Scientist: A tyrosine juts from a helix in the middle of this site, on a transcription elongation factor from Verrucomicrobium. The target sequence is: MNKEAVIQEIIAALTAQVEAYHRAARDAYAAATDPGSRAENKYDTRSLEASYLARGQAMRVAETEEALVAYRALRCRPLEAGEPAALGALVQLTGPEGVSCYFLGPTAGGTEVQHEGREILVITPSSPLGQLLVGAKVGSQVVLPGGRSGQRSQVVAVL

The starting binder, a three-helix minibinder, is: SEEREEEFERIIRAQFEEMRERLRRARSDEERERIIEAYKRRLDRQIEYFFPDFGFLWREFQQ

This is the structural model for those sequences.
């Protein structure tokens, strides 16, 4: 598992999201400003509605671009054996349902990426799951949220 | 967040449905103008609630 490659996969996923949001926002903006759909009928509310909806899409773009800035600036050193999980760590757990992989990132929690045939979920240290993993070491046992009652997962790697 | 933006879109669509019903019942252009302006003020307050710094972000997007 190559942590720098995982970070590049996250950047690629966020870049694709920015492009998709840009297209959605430009389509909404074009609909809002299309001469054929406004101006000649001042009571036609469709272009006005589109302009308000486009503002939500523009916010999604801005939020995702801020995430890209954070990940491009992120500097993650290799961890020494026995170091606890913290921001920038890649954490692997094994439990009753198999192996789970998480990246503790500064933002964009919920982003899923694939690396070497393995799914990795981005989580933040402030999230419920992130709070459980920050400070954990190889060998730590954790009860994951949303898992079956009482089932434990064991940290098998912190990178 | 995506949930917040979905809620925003739902509110905007509901407001426009309500406005269009009132416009159908209006009997003069003056009344229609008053309805539209009243709803625009209401919608602008919703924008400020959901996106307090939106003006800056929206101008950046339009470039």
């Amino acid at each position: 598992m190559n942590k720098e490659a995982v970070i590049q996969e996250i950047i690629a996923a966020l870049t694709a999201q920015v492009e998709a949001y840009h297209r959605a926002a430009r389509d909404a903006y074009a609909a809002a400003t299309d001469p054929g759909s406004r101006a000649e009928n001042k009571y036609d509310t469709r272009s006005l509605e589109a302009s308000y909806l486009a503002r939500g899409q523009a916010m999604r773009v801005a939020e995702t671009e801020e995430a890209l800035v954070a990940y491009r600036a992120l500097r993650c050193r290799p961890l020494e054996a026995g170091e606890p999980a913290a921001l920038g760590a890649l954490v692997q757990l094994t439990g009753p349902e198999g192996v789970s992989c998480y990246f503790l990132g500064p933002t964009a929690g919920g982003t899923e990426v694939q690396h070497e045939g393995r799914e990795i979920l981005v989580i933040t240290p402030s999230s419920p799951l992130g709070q459980l993993l920050v400070g954990a070491k190889v060998g730590s046992q954790v009860v994951l949220p949303g898992g079956r009652s009482g089932q434990r997962s064991q940290v098998v790697a912190v990178l | 967040s995506e949930e917040r933006e979905e809620e925003f879109e739902r509110i905007i669509r509901a407001q426009f449905e309500e406005m269009r019903e009132r416009l159908r019942r209006a009997r003069s252009d003056e009344e229609r103008e008053r309805i539209i302006e009243a709803y625009k003020r209401r919608l602008d307050r919703q924008i400020e609630y959901f996106f307090p710094d939106f003006g800056f972000l929206w101008r950046e997007f339009q470039q």

What meets that tyrosine?

Colleague: The binder's Ile12, Phe16, Leu43 and Ile47 surround target Tyr52, and its Asp44 supplies a hydrogen bond. All structures and outcomes here are model predictions, plausible but unverified.

Scientist: Each round edits the template, the best binder so far. Do glutamate 2 to arginine and aspartate 29 to serine make it better or worse?

Colleague: Neither; it is predicted to stay comparable. Position 2 hardly engages the target either way. Ser29 gives up a backbone hydrogen bond and packing with target Tyr43, apparently at little cost. The template stands.

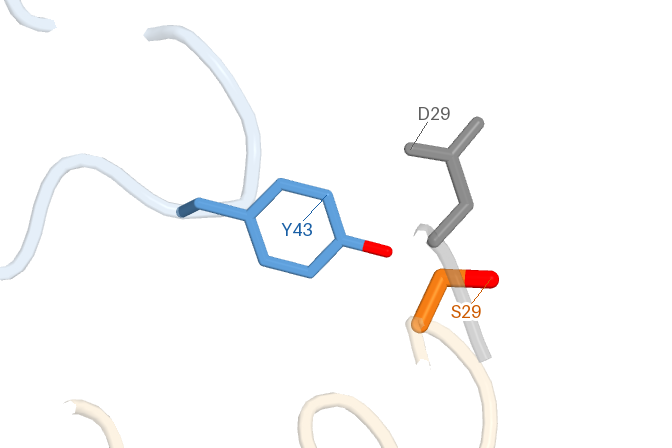
Aspartate 29 to serine beside target Tyr43, with the old side chain gray, the new orange and the target blue. Each close-up shows one of several predicted models, with close polar atoms joined by dashes; the text goes by what most predictions agree on, which may be fewer bonds.

Scientist: What would you expect from glutamate 9 to threonine, methionine 19 to threonine and aspartate 44 to leucine?

Colleague: Probably much weaker binding, with no reliable placement. The original residues touch target Leu53 and Gln57, Thr45, and Tyr52, respectively. Leucine cannot replace the hydrogen bond to Tyr52, though any of the three could be responsible.

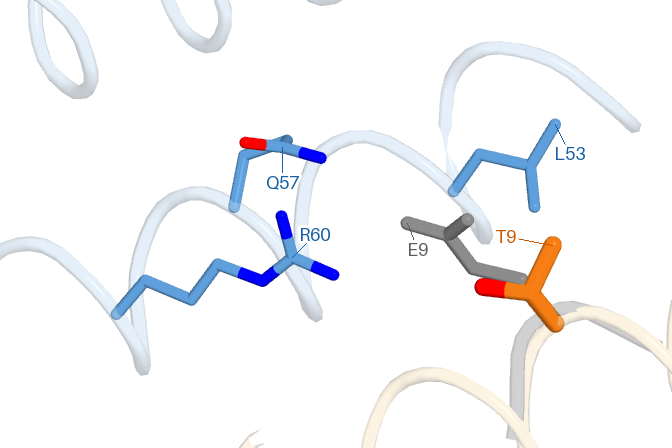
Glutamate 9 to threonine, overlaid on the template's pose near target Leu53, Gln57 and Arg60.

Scientist: With leucine 57 to isoleucine and phenylalanine 61 to tyrosine, would binding get stronger?

Colleague: No, it is predicted to stay about the same. Ile57 trades target Met59 for Ala58, and Tyr61 adds a hydrogen bond to target His22 without evident benefit. Neither is kept.

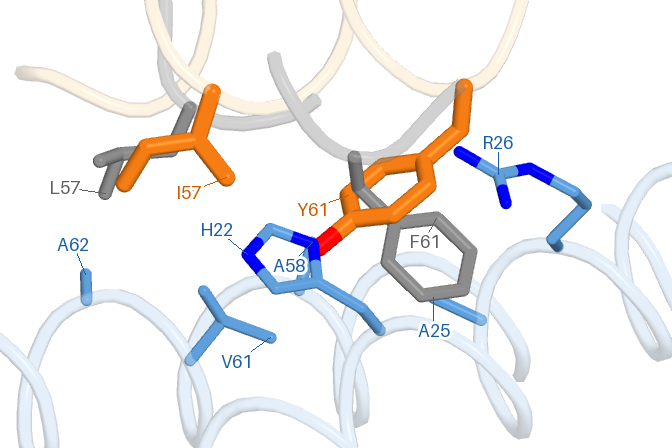
Phenylalanine 61 to tyrosine and leucine 57 to isoleucine by target His22, Ala25, Ala58 and Ala62, with the old binder superposed.

Scientist: Up, down or flat after aspartate 44 to glutamate, phenylalanine 51 to isoleucine and phenylalanine 54 to leucine?

Colleague: Flat, in the model. Glu44 still hydrogen-bonds to target Tyr52 and adds a salt bridge to Arg55. In the binder's loop, Ile51 loses target Gly56 and Leu54 loses Arg55, so gains and losses may cancel.

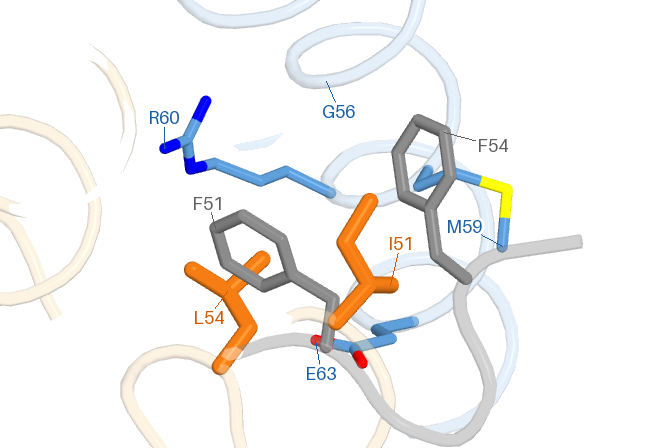
Phenylalanine 54 to leucine and phenylalanine 51 to isoleucine near target Gly56 and Met59, with the old binder superposed.

Scientist: Is binding lost with phenylalanine 54 to tyrosine and tryptophan 58 to glutamate?

Colleague: No, it is predicted to hold about level. Glu58 abandons tryptophan's packing against target Tyr29, Ala54 and Ala58, and only grazes Arg55. Tyr54 adds a hydrogen bond to that arginine, perhaps compensating. The template is unchanged.

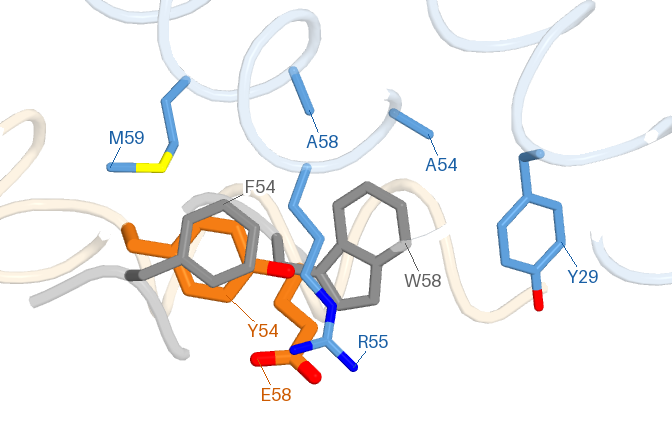
Phenylalanine 54 to tyrosine and tryptophan 58 to glutamate near target Tyr29, Ala54, Arg55 and Ala58.

Scientist: Are serine 1 to proline and phenylalanine 16 to glutamate worth it?

Colleague: Probably not; predicted binding falls sharply, and the binder's position becomes uncertain. Ser1 scarcely reaches the target, whereas Phe16 nestles among target Thr45, Leu48, Glu49 and Tyr52. Putting a charge there, beside another acid, is the likelier cause.

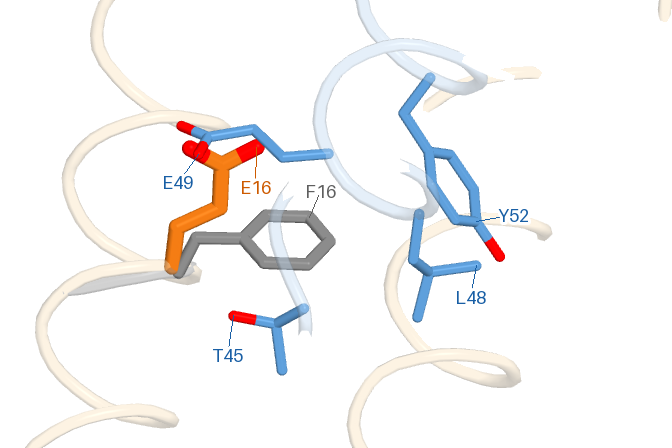
Phenylalanine 16 to glutamate, overlaid on the template's pose among target Thr45, Leu48, Glu49 and Tyr52.

Scientist: Do glutamate 5 to phenylalanine, arginine 32 to lysine and phenylalanine 51 to tyrosine make a better or worse binder?

Colleague: A better one, by prediction, and it becomes the template. Glu5 touches only target Arg60, while Phe5 also covers Gln57 and Gly56, where the absent side chain leaves room for a ring. Lys32 stays on target Tyr43, Tyr51 stays on Met59, and binder Arg13 gains a salt bridge to Glu49. The credit cannot be divided.

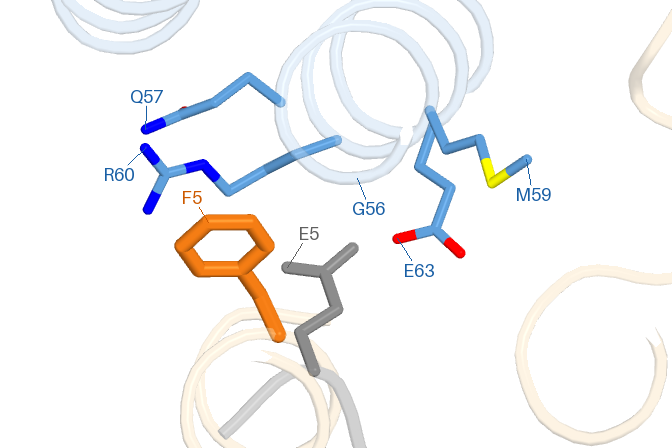
Glutamate 5 to phenylalanine against target Gly56, Gln57 and Arg60.

Scientist: What should arginine 20 to isoleucine and lysine 40 to arginine do?

Colleague: Probably weaken binding greatly; no convincing complex forms. Arg20 hydrogen-bonds to target Thr45 and pairs with Glu49, and isoleucine can do neither. Replacing Lys40, which lies against target Leu48, is chemically milder but may contribute.

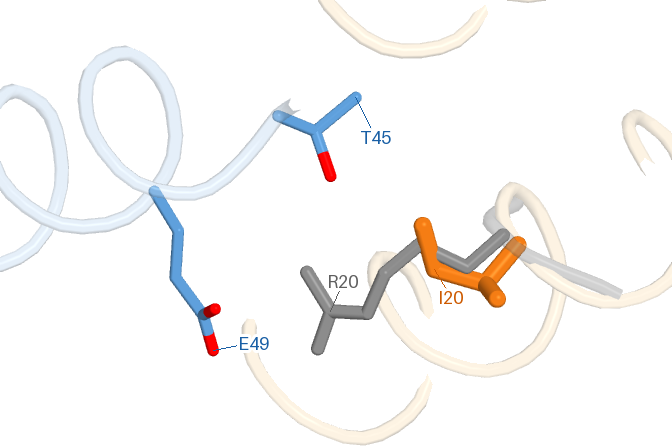
Arginine 20 to isoleucine, overlaid on the template's pose by target Thr45 and Glu49.

Scientist: Would glutamate 9 to aspartate and arginine 20 to tyrosine strengthen binding?

Colleague: No, it is predicted to weaken drastically, again without a dependable pose. Tyrosine lacks the positive charge that complements target Glu49, and the shorter Asp9 may fall short of Leu53.

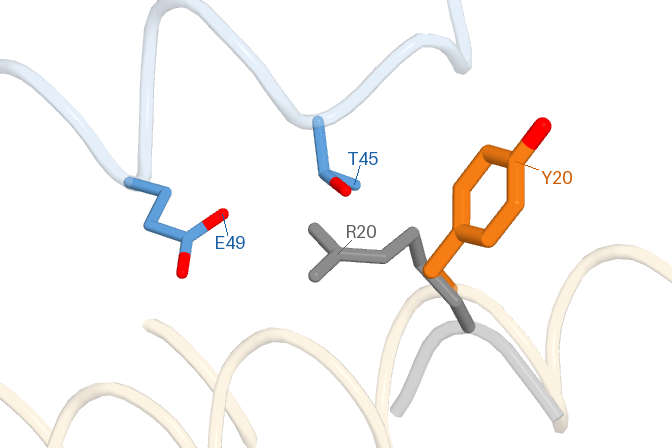
Arginine 20 to tyrosine, overlaid on the template's pose by target Thr45 and Glu49.

Scientist: Up, down or flat after arginine 4 to lysine, isoleucine 47 to leucine and phenylalanine 54 to tyrosine?

Colleague: Up, in the model, so all three enter the template. Lys4 preserves the salt bridge to target Glu63. Leu47 keeps target Tyr52 and Arg55 and adds Met59. Tyr54 extends from Met59 across target Ala62, Glu63 and Glu66, hydrogen-bonding to the last. That wider coverage may outweigh binder Trp58 slipping off target Tyr29, Ala54 and Ala58.

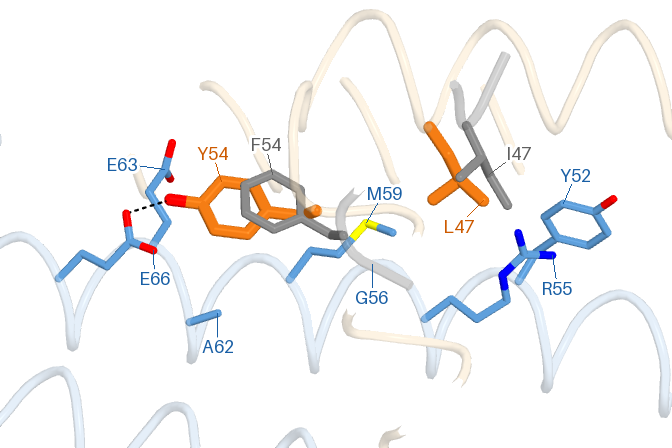
Phenylalanine 54 to tyrosine and isoleucine 47 to leucine along target Tyr52, Arg55, Met59 and Glu66.

Scientist: Is binding lost with phenylalanine 16 to glutamate, tyrosine 51 to lysine and tryptophan 58 to glutamine?

Colleague: Yes, predicted binding declines steeply, and the binder shifts. Glu16 hydrogen-bonds to target Thr45 but loses Leu48 and Tyr52 and sits near the like-charged Glu49, whose salt bridges to binder Arg13 and Arg20 vanish. Lys51 only brushes target Met59, and Gln58 makes no lasting contact.

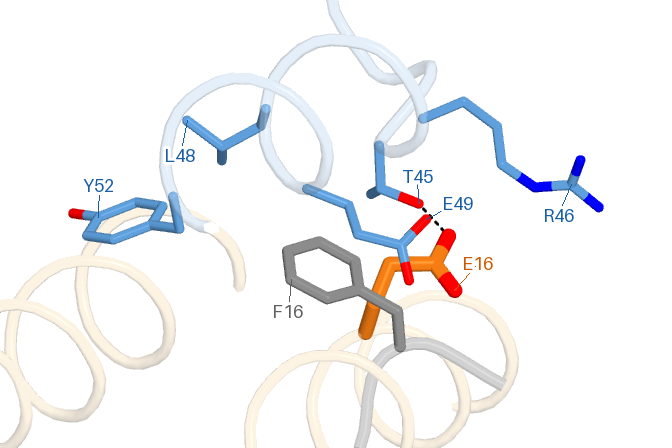
Phenylalanine 16 to glutamate near target Thr45, Leu48, Glu49 and Tyr52.

Scientist: Are aspartate 29 to glutamate, tyrosine 51 to leucine and tryptophan 58 to proline worth it?

Colleague: Probably not; binding is predicted to fall. Glu29 gains a hydrogen bond to target Tyr43, but Leu51 loses Arg60, and Pro58 lets go of Arg55 and Met59. Proline may also distort the third helix. Binder Phe5 leaves target Gly56 and Gln57 as well.

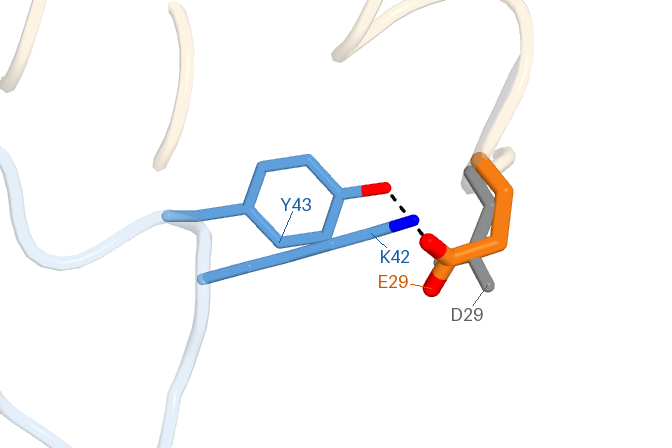
Aspartate 29 to glutamate by target Lys42 and Tyr43, with the old binder superposed.

Scientist: Better or worse with lysine 4 to leucine, phenylalanine 8 to histidine and arginine 20 to tyrosine?

Colleague: Far worse, by prediction, with the binder displaced. Leu4 forfeits the salt bridge to target Glu63, and His8 comes off Gly56. Tyr20 hydrogen-bonds to target Glu49 and the Thr45 backbone, but that may be a poor substitute for arginine's charge.

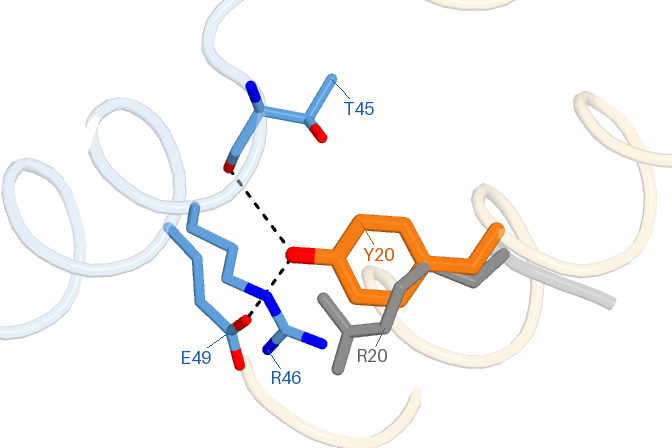
Arginine 20 to tyrosine beside target Thr45, Arg46 and Glu49.

Scientist: What would you expect from leucine 57 to alanine and tryptophan 58 to tyrosine?

Colleague: Probably stronger binding, and both join the template. Leu57 hardly reaches target Ala62, whereas Ala57 rests on target Ala58 and Met59. Tyr58 keeps target Arg55 and recovers Tyr29, Ala54 and Ala58, while binder Phe61 settles onto His22, Ala25 and Arg26. The smaller pair may let the third helix sit closer.

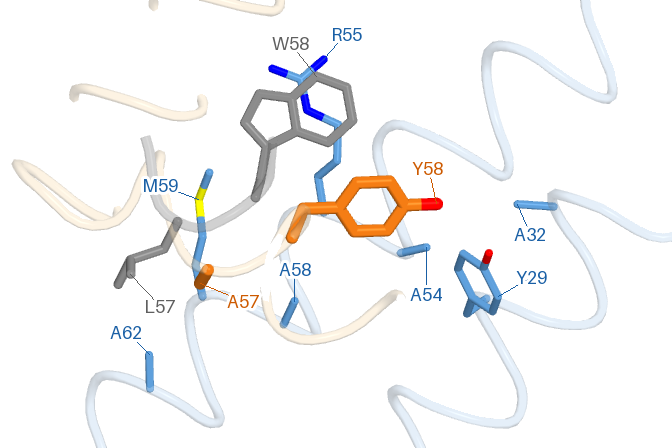
Tryptophan 58 to tyrosine and leucine 57 to alanine against target Tyr29, Ala54, Arg55, Ala58 and Met59.

Scientist: With phenylalanine 5 to methionine, phenylalanine 8 to isoleucine and lysine 40 to leucine, would binding get stronger?

Colleague: No, it is predicted to weaken severely. Met5 moves toward target Met59 and Glu63, and Ile8 disengages, so both leave Gly56, which may suit flat rings better. Leu40 still touches target Leu48 but loses a backbone hydrogen bond with Tyr52.

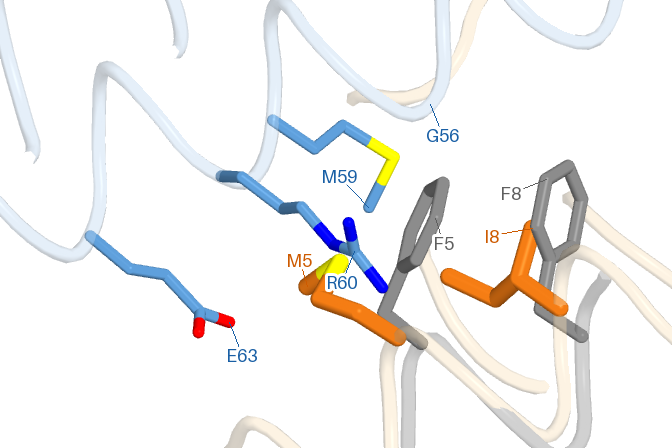
Phenylalanine 5 to methionine and phenylalanine 8 to isoleucine near target Gly56, Met59 and Arg60, with the old binder superposed.

Scientist: Up, down or flat after phenylalanine 5 to arginine, isoleucine 12 to leucine and lysine 40 to glutamine?

Colleague: Far down, in the model. Leu12 and Gln40 retain their predecessors' contacts, which points toward Arg5. It puts a positive charge beside target Arg60 and loses Gly56 and Gln57. Binder Phe8 also leaves Gly56, and Arg13 parts from target Glu49.

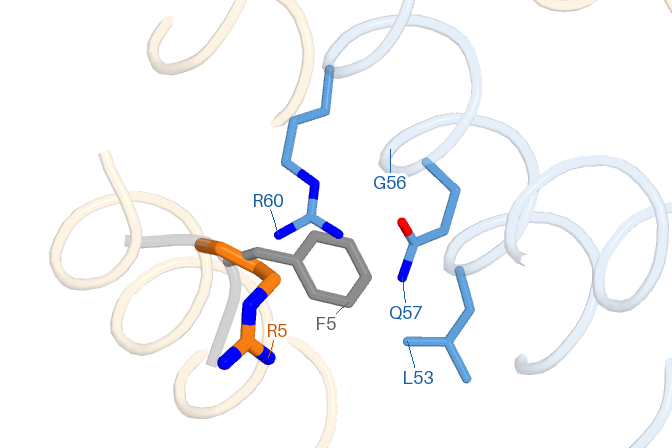
Phenylalanine 5 to arginine near target Gly56, Gln57 and Arg60.

Scientist: Is binding lost with lysine 32 to methionine, tyrosine 54 to histidine and alanine 57 to leucine?

Colleague: Yes, it is predicted to decline. Met32 stays on target Tyr43, but His54 and Leu57 both lose touch with the target. Giving up the packing around target Met59 and the hydrogen bond to Glu66 is a plausible reason.

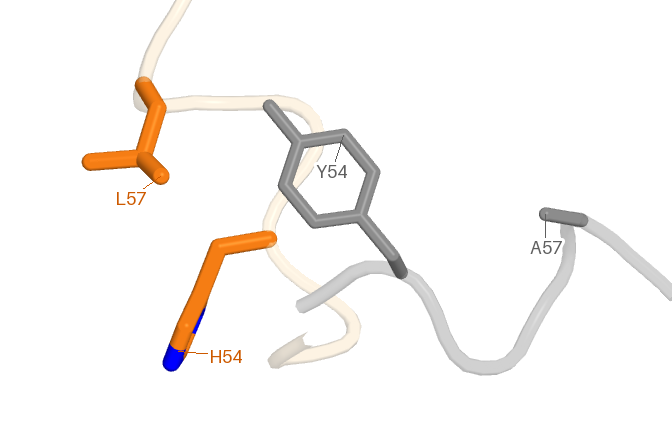
Tyrosine 54 to histidine and alanine 57 to leucine, with the old binder superposed and no target residue close enough to show.

Scientist: Which design comes out best?

Colleague: The template carrying Lys4, Phe5, Lys32, Leu47, Tyr51, Tyr54, Ala57 and Tyr58. It has a confidently modelled interface and is predicted to bind far better than the start: SEEKFEEFERIIRAQFEEMRERLRRARSDEEKERIIEAYKRRLDRQLEYFYPDYGFAYREFQQ

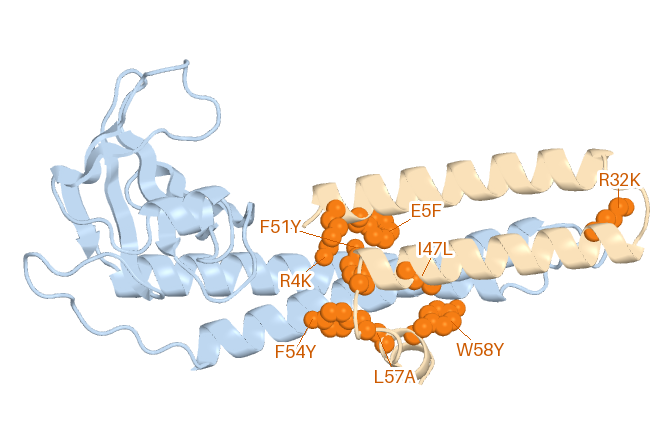
The final complex, target pale blue and binder pale orange, with side chains that differ from the start as orange spheres.

Scientist: So what does this target want?

Colleague: The predictions favor hydrophobic cover around its Tyr52 from binder Phe16, Leu43 and Leu47, with an acid at 44 for the hydrogen bond. They favor arginines at binder 13 and 20 facing target Glu49, a positive residue at 4 facing Glu63, and phenylalanines at 5 and 8 over Gly56. Around target Met59, they favor tyrosines at binder 51 and 54, the latter reaching Glu66. On the third helix, small Ala57 beside Tyr58 and Phe61 suits the patch around target Ala58 and Tyr29.

They disfavor an acid at binder 16, a positive charge at 5, proline at 58, and losing Arg20 or the rings over target Gly56. Since these edits come in groups, each single preference remains an inference.